The target is small ribosomal subunit protein bS16 from Chitinophagaceae.

Target sequence: MPVKIRLQRHGSKKRPFYFIVVADARSPRDGKFIQKLGTYNPLTVPASVQLDRQKALDWLHKGAQPTDTVRRILSFKGVLYLKHLLRGVKLGLFDDAAAMEKFQVWHSEHEAQLKKRQEANARDRRPRRPMAPTGPKRSES

Starting minibinder sequence: EEDEEEILEMSKERIREDVKMAKKIIRKAPPEKRKKLIEFFKEEFYEDMKDLGLSEEFAKEILKKLQ

In silico complex, binder last:
């Protein structure tokens, strides 16, 4: 029985919102699912992703097949990197403690980069002069 | 559509950052383990990029950085 990790559409027709779910491949996209792993909101800038990385990884290890878009989300949230680190532990390339330390460093850098992007995007969405010929740019208005 | 394109570009950037982190792991490893780690990460990243539908040119560029 193929199990998929896919997006389940919620929200309104013009304001989509997605659950990231584990479901049987034969189930309708917006129907029954086995487990919710998180959410994806494409309307924020940058797009907002909430994901339980450990649950996602557990399902990948069980052979769940992510769709193309979910694969990209897993990549962005570091699940694929964590999978690599844990496989490295299994192959004897480094121990569990080293793998977890490396992931924590990654996570800290990822969160810092994400916060910087969110702050930059929020400043761009504030009321700003349209293409003024000259004028100081304000971070607060 | 637009949302999927943004996620794709974020994934490309994530892969570039992950390669930088992998290079740090390789550089800190004992010299006798480095060749094995290089091959390990090359295989793992290639599979990811193939599954993400990224171009062979992008994959080739990324894998050269692990040399």
């Amino acid at each position: 029985m193929p199990v998929k990790i896919r997006l389940q559409r919620h929200g309104s027709k013009k304001r989509p919102f997605y659950f990231i779910v584990v479901a049987d491949a034969r189930s309708p996209r917006d129907g029954k699912f086995i487990q919710k792993l998180g959410t994806y909101n494409p309307l924020t800038v940058p797009a907002s992703v909430q994901l339980d990385r450990q649950k996602a990884l557990d399902w990948l290890h069980k052979g769940a097949q992510p769709t193309d878009t979910v694969r990209r989300i897993l990549s962005f949230k570091g699940v694929l990197y964590l999978k690599h680190l844990l496989r490295g532990v299994k192959l004897g390339l480094f121990d569990d403690a080293a793998a977890m330390e490396k992931f924590q460093v990654w996570h800290s850098e990822h969160e810092a980069q994400l916060k910087k992007r969110q702050e930059a995007n929020a400043r761009d969405r504030r009321p700003r002069r349209p293409m003024a010929p000259t004028g100081p740019k304000r971070s607060e208005s | 559509e637009e949302d999927e394109e943004e996620i794709l570009e974020m994934s490309k950037e994530r892969i570039r950052e992950d390669v930088k982190m992998a290079k740090k792991i390789i550089r800190k490893a004992p010299p006798e383990k480095r060749k094995k780690l290089i091959e390990f990460f090359k295989e793992e990243f290639y599979e990811d990029m193939k599954d993400l539908g990224l171009s062979e040119e992008f994959a080739k560029e990324i894998l050269k950085k692990l040399q």

All structures and binding outcomes described here are computed predictions, and none has been measured.

## Mutant 1

With p.Ala22Phe and p.Leu52Asp in the binder, the modelled interface deteriorates, and the starting sequence remains the working design. Ala22, in binder helix 1, only grazes target Tyr81, whereas Leu52, in helix 2, rests against target Arg71, Arg72 and Ser75. The mutant cannot be placed reliably, so neither added bulk nor lost hydrophobic packing can be singled out.

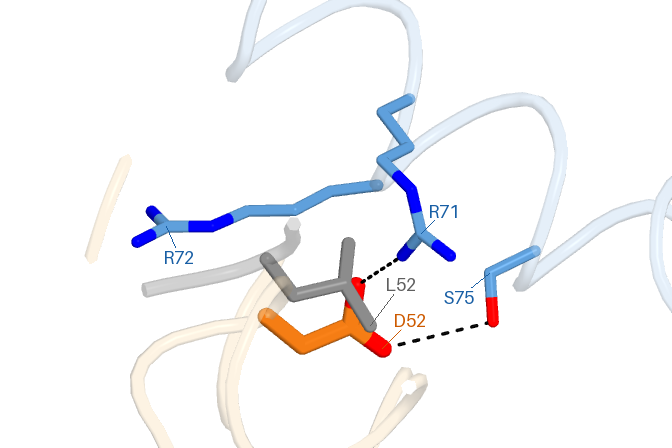
Binder p.Leu52Asp beside target Arg71, Arg72 and Ser75, with the old side chain gray, the new one orange and target residues blue. The close-ups each come from a single predicted structure, whose polar contacts are dashed; the text counts only contacts that most of the models share.

## Mutant 2

Combining p.Asp18Gln, p.Glu44Phe and p.Leu52Met improves the modelled interface, and all three are kept. Binder residue 18 trades its hydrogen bond to target Trp106 for packing. Phe44 gives up glutamate's bonds to target His84 and Arg87 and lies against Leu80, Tyr81 and His84. Met52 concentrates on target Arg72, adding a backbone hydrogen bond. Extra nonpolar contact may help, but no mutation is tested alone.

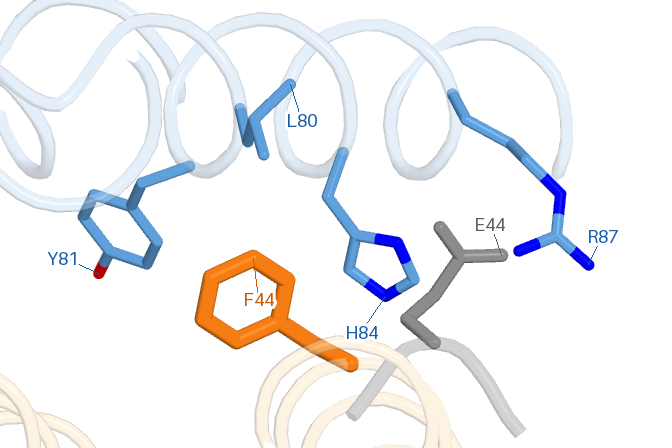
Binder p.Glu44Phe with target Leu80, Tyr81, His84 and Arg87.

## Mutant 3

The pair p.Glu13Gln and p.Gln18Arg scores far below the working design and is dropped. No dependable pose emerges. The first mutation removes the charge that pairs with target Arg117, and the second puts a long cation where glutamine meets target Tyr81 and Trp106; either could be responsible.

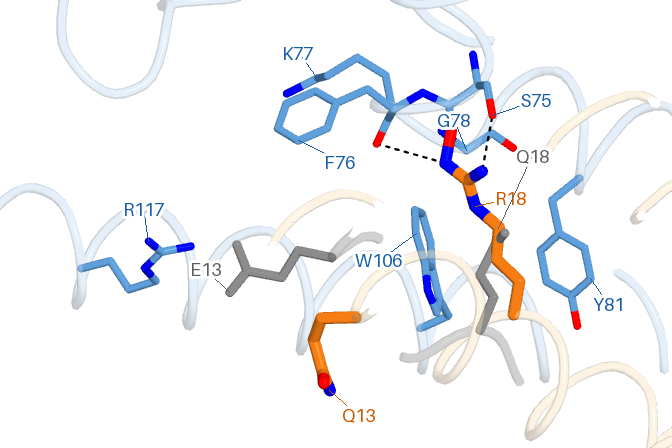
Binder p.Gln18Arg and p.Glu13Gln near target Tyr81, Trp106 and Arg117.

## Mutant 4

Introducing p.Glu6Gln and p.Lys24Glu improves the modelled interface, and both carry forward. Glu6 only skims target Pro46 and Ala47, whereas Gln6 hydrogen-bonds to the Ala47 backbone, plausibly because an amide can donate to a carbonyl. Binder residue 24 has no persistent contact in either form.

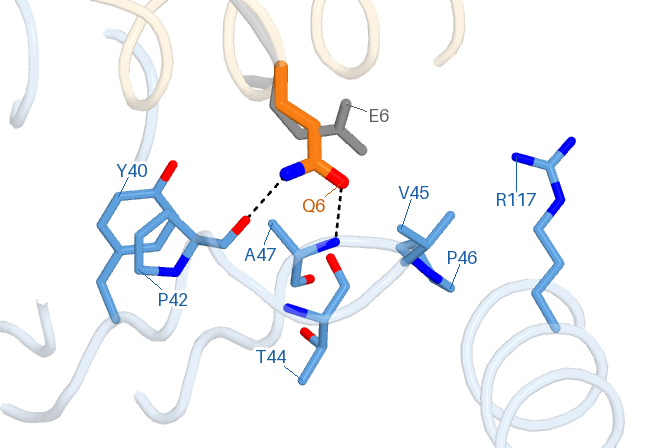
Binder p.Glu6Gln beside target Pro46 and Ala47.

## Mutant 5

Alone, p.Asp51Lys scores above the working design and is adopted. Like aspartate, lysine lies against target Arg71, now bringing like charges together, and it adds a backbone hydrogen bond to target Arg72. Helix 1 gains contacts with target Tyr81 and Trp106 while losing others. Local charge does not explain the gain, which may reflect this resettling.

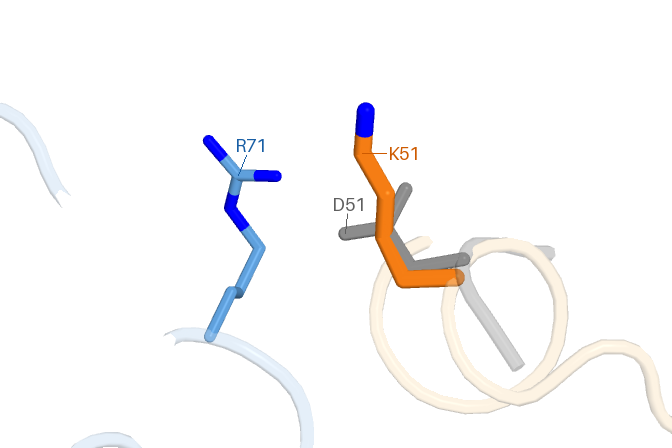
Binder p.Asp51Lys beside target Arg71, with the old binder superposed on the new pose.

## Mutant 6

With p.Glu1Asp, p.Glu17Leu and p.Leu37Ile, the modelled interface improves, giving a new working design. Leu17 forgoes a hydrogen bond to target Trp106 but packs against both Trp106 and Glu109. A nonpolar side chain plausibly suits an indole with an acidic neighbour. Ile37 preserves contact with target Leu93 and Phe94, and the binder's first residue stays unengaged.

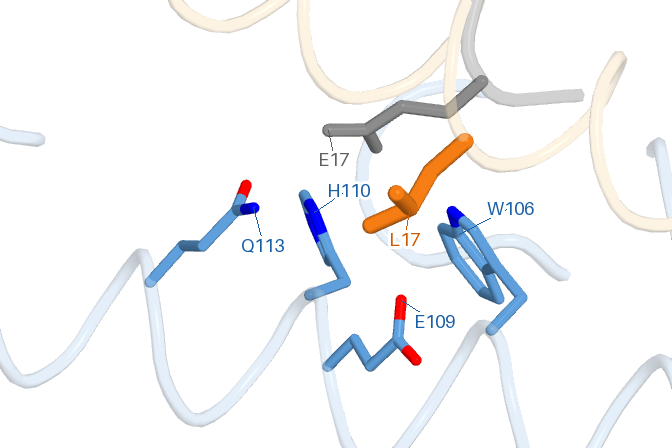
Binder p.Glu17Leu with target Trp106 and Glu109.

## Mutant 7

The combination p.Leu17Glu, p.Lys33Pro and p.Phe40Met scores below the working design and is set aside. The pose moves, and Glu17 hydrogen-bonds to target Trp106 and His110. Pro33 loses lysine's bond to the target Gly92 backbone. Met40 reaches only target Gly88 and Phe94, where phenylalanine also covers His84, Arg87 and Leu93. This reduced coverage is one plausible cost.

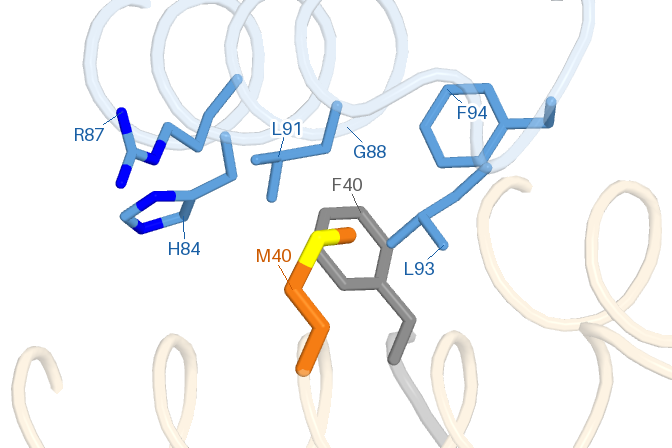
Binder p.Phe40Met among target His84, Arg87, Gly88, Leu93 and Phe94.

## Mutant 8

Under p.Arg14Pro and p.Ile37Met, the modelled interface deteriorates, so neither is retained. Pro14 still meets target Trp106 and His110 but loses arginine's contacts with Ser75 and Phe76, and proline may also strain helix 1. Met37 keeps target Phe94 but releases Leu93.

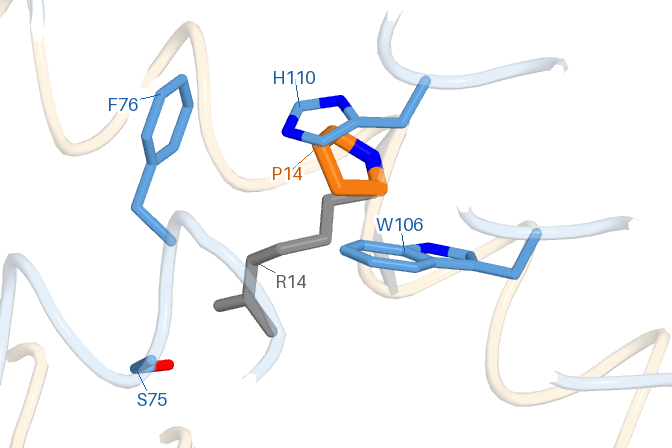
Binder p.Arg14Pro with target Ser75, Phe76, Trp106 and His110.

## Mutant 9

Together, p.Asp1Asn and p.Glu5Lys score level with the working design, which stands. Neither binder position engages the target consistently before or after, which fits the indifference to charge here.

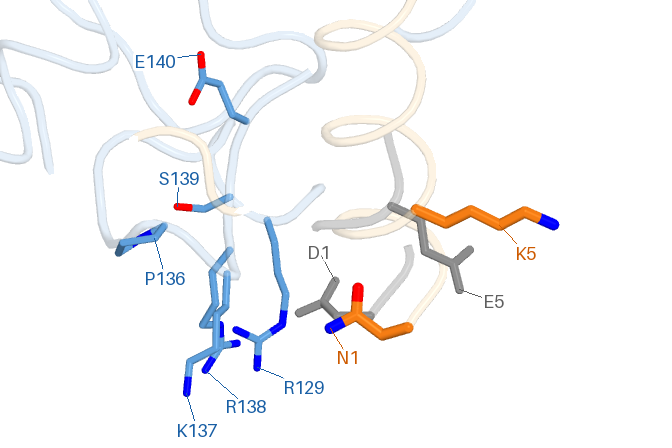
Binder p.Asp1Asn and p.Glu5Lys with target Arg129 and residues Pro136 to Glu140.

## Mutant 10

The single mutation p.Asp3Met leaves the modelled interface about as good as before and is not kept. Methionine maintains contact with target Val45 but forfeits the salt bridge to target Arg128, suggesting that this bridge matters little in the current pose.

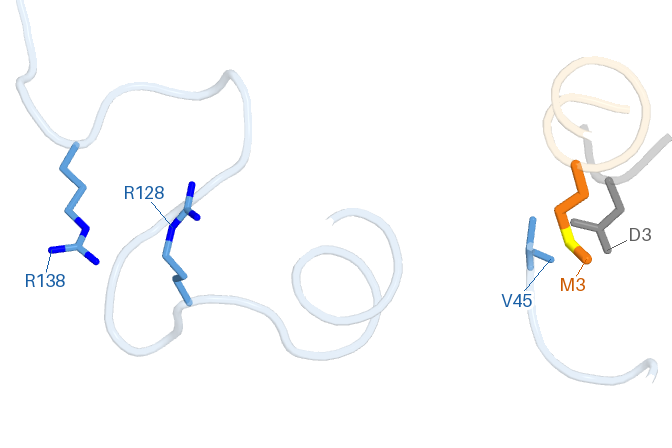
Binder p.Asp3Met near target Val45 and Arg128.

## Mutant 11

With p.Ala22Ser and p.Phe44Glu, the mutant scores above the working design and replaces it. Ser22 turns a glancing contact with target Tyr81 into hydrogen bonding. Glu44 regains its hydrogen bond to target His84 and salt bridge to Arg87. The pose shifts, bringing binder Asp3 onto target Tyr18 and Tyr40. Residue 44 has now changed in both directions within improved mutants, so the accompanying mutations may matter as much.

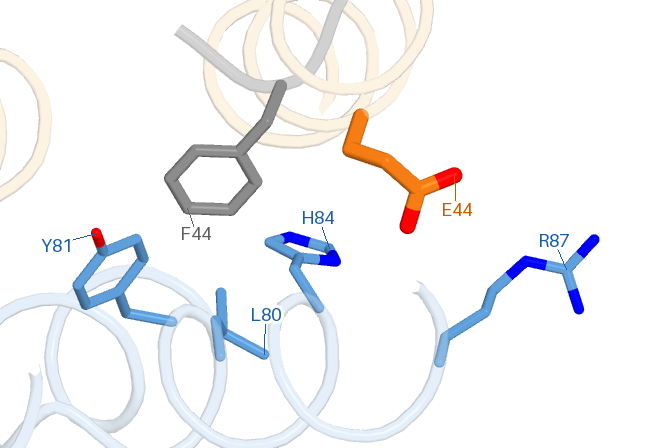
Binder p.Phe44Glu with target Leu80, Tyr81, His84 and Arg87.

## Mutant 12

The pair p.Glu4Thr and p.Phe40Tyr scores on a par with the working design and is not adopted. Thr4 still touches target Thr69 but no longer hydrogen-bonds to it. Tyr40 of the binder bonds to the backbone of target His84 and Gly88 while packing less widely than phenylalanine, so gains and losses may cancel.

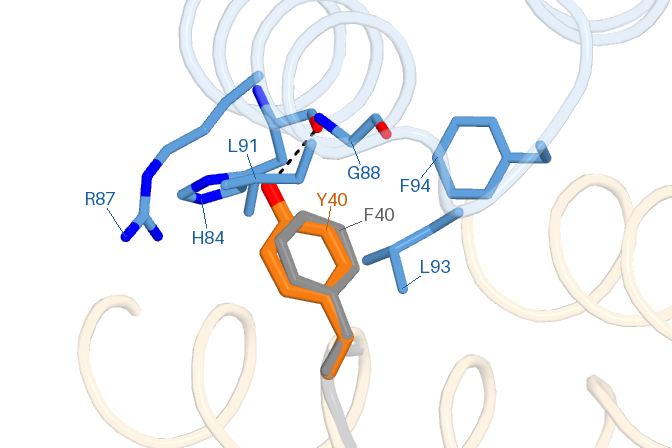
Binder p.Phe40Tyr with target His84, Gly88, Leu93 and Phe94.

## Mutant 13

When p.Lys33His, p.Phe40Tyr and p.Met52Lys are combined, the modelled interface deteriorates sharply, and the mutant is discarded. Binder Tyr40 behaves as in mutant 12, and residue 33 loses only marginal contact. Suspicion therefore falls on Lys52, which hydrogen-bonds to target Ser75 but abandons methionine's packing against Arg71 and Arg72. Binder Asp3 also loses its bonds to target Tyr18 and Tyr40.

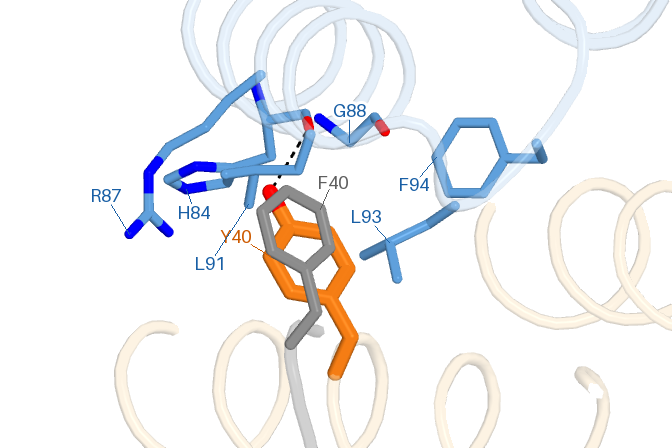
Binder p.Phe40Tyr among target His84, Arg87, Gly88, Leu91, Leu93 and Phe94.

## Mutant 14

The set p.Asp3Met, p.Arg14Tyr and p.Glu44Gln scores far below the working design and is not kept. Each mutation preserves some packing but removes polar interactions. Met3 loses hydrogen bonds to target Tyr18 and Tyr40, Tyr14 loses those to target His110 and Gln113, and Gln44 cannot form the salt bridge to target Arg87. Shape alone seems insufficient, although the costs cannot be separated.

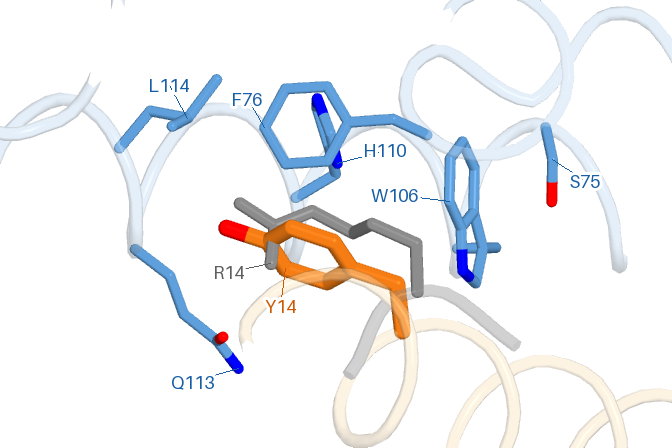
Binder p.Arg14Tyr with target Phe76, Trp106, His110 and Gln113.

## Mutant 15

With p.Ile7Phe, p.Arg14Lys and p.Met52Phe, the modelled interface deteriorates markedly, and the working design stays. Phe7 loses isoleucine's contacts with target Tyr40 and Ile73. Lys14 bonds to target Ser75 in place of His110 and Gln113, and Phe52 lets go of target Arg71. The rigid rings may fit poorly, and lysine's charge may not substitute for arginine's broader hydrogen bonding.

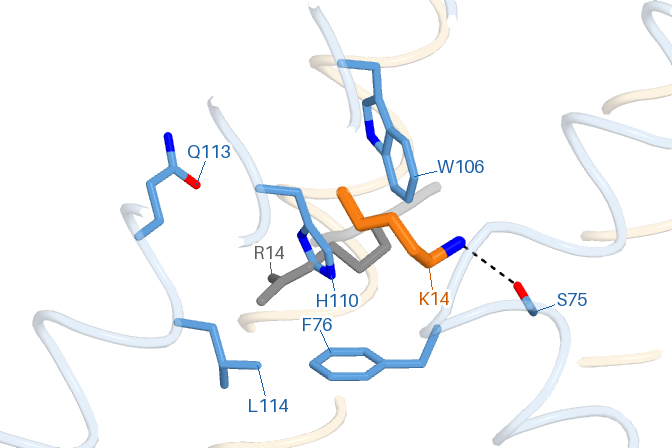
Binder p.Arg14Lys with target Ser75, Phe76, Trp106, His110 and Gln113.

## Mutant 16

Carrying p.Asp3Asn, p.Ile25Gly and p.Lys36Tyr, this mutant scores far below the working design and is dropped. In an altered pose, Asn3 leaves target Tyr18 and Tyr40 to bond with the Pro42–Ala47 loop and Arg117, while binder Glu4 detaches from target Thr69. Gly25 loses isoleucine's packing against target Phe94 and Lys102 and may loosen helix 1. Tyr36 relinquishes target Leu93. The new hydrogen bonds apparently do not compensate.

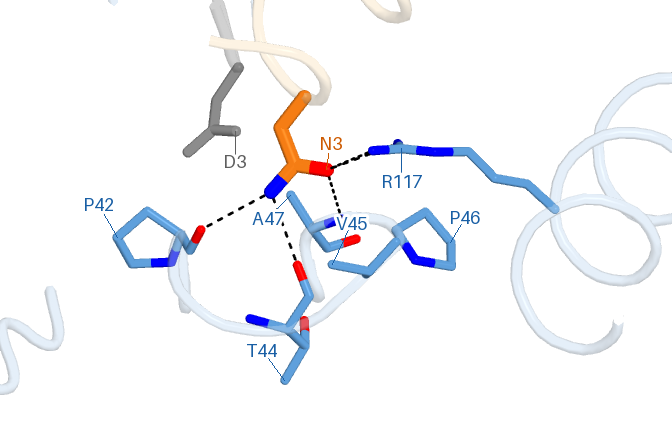
Binder p.Asp3Asn near target Pro42, Thr44, Ala47 and Arg117, with the old binder superposed on the new pose.

## Mutant 17

After p.Ile7Leu, p.Arg14Leu and p.Lys33Glu, the modelled interface deteriorates steeply, and none is retained. Leu7, like Phe7, misses target Tyr40 and Ile73, hinting that isoleucine's branching matters. Leu14 still lies against target Phe76, Trp106 and His110 but has no side-chain hydrogen bonds to offer. Glu33 makes no lasting contact, and binder Asp3 again loses target Tyr18 and Tyr40.

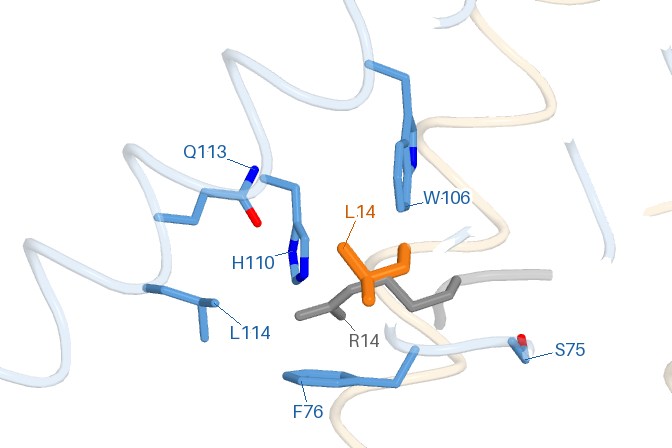
Binder p.Arg14Leu with target Phe76, Trp106, His110 and Gln113.

## Final design and target preferences

Mutant 11 is the best design overall, scoring far above the start with a confidently predicted interface. It carries p.Glu1Asp, p.Glu6Gln, p.Glu17Leu, p.Asp18Gln, p.Ala22Ser, p.Lys24Glu, p.Leu37Ile, p.Asp51Lys and p.Leu52Met.

Final sequence: DEDEEQILEMSKERIRLQVKMSKEIIRKAPPEKRKKIIEFFKEEFYEDMKKMGLSEEFAKEILKKLQ

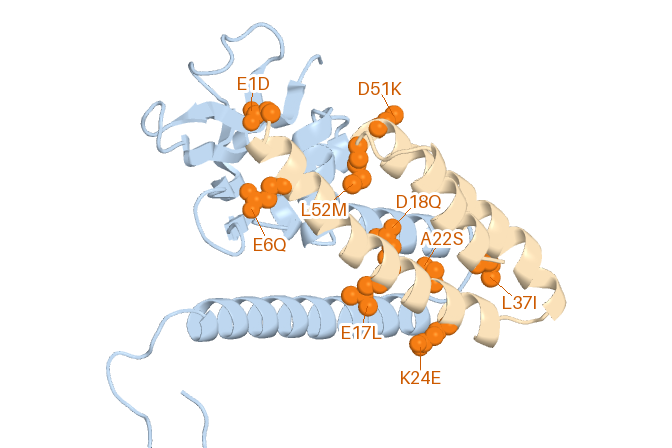
The final complex, with the target pale blue, the binder pale orange and side chains that differ from the start as orange spheres.

Along binder helix 1, the predictions favor branched Ile7 against target Tyr40, Arg72, Ile73 and Phe76, and Arg14, which packs against target Phe76 and Trp106 while hydrogen-bonding to His110 and Gln113. Nonpolar Leu17, Met21 and Ile25 cover target Trp106, Lys102 and Phe94. Neutral polar Gln18 and Ser22 suit target Tyr81, while Asp3 and Gln6 hydrogen-bond around target Tyr18 and Pro42, respectively.

Along helix 2, they favor Ile37 and an aromatic residue 40 against target Leu93 and Phe94, Glu44 beside target His84 and Arg87 in the final pose, and Lys51 and flexible, nonpolar Met52 along target Arg71 and Arg72. Lys51 is the only gain traced to a single mutation.

The predictions disfavor replacing Arg14 or Ile7, putting a charge or a ring at binder position 52, and removing the side chain at 25. Each of these cautions rests on mutants with several changes, so its individual cost remains an inference.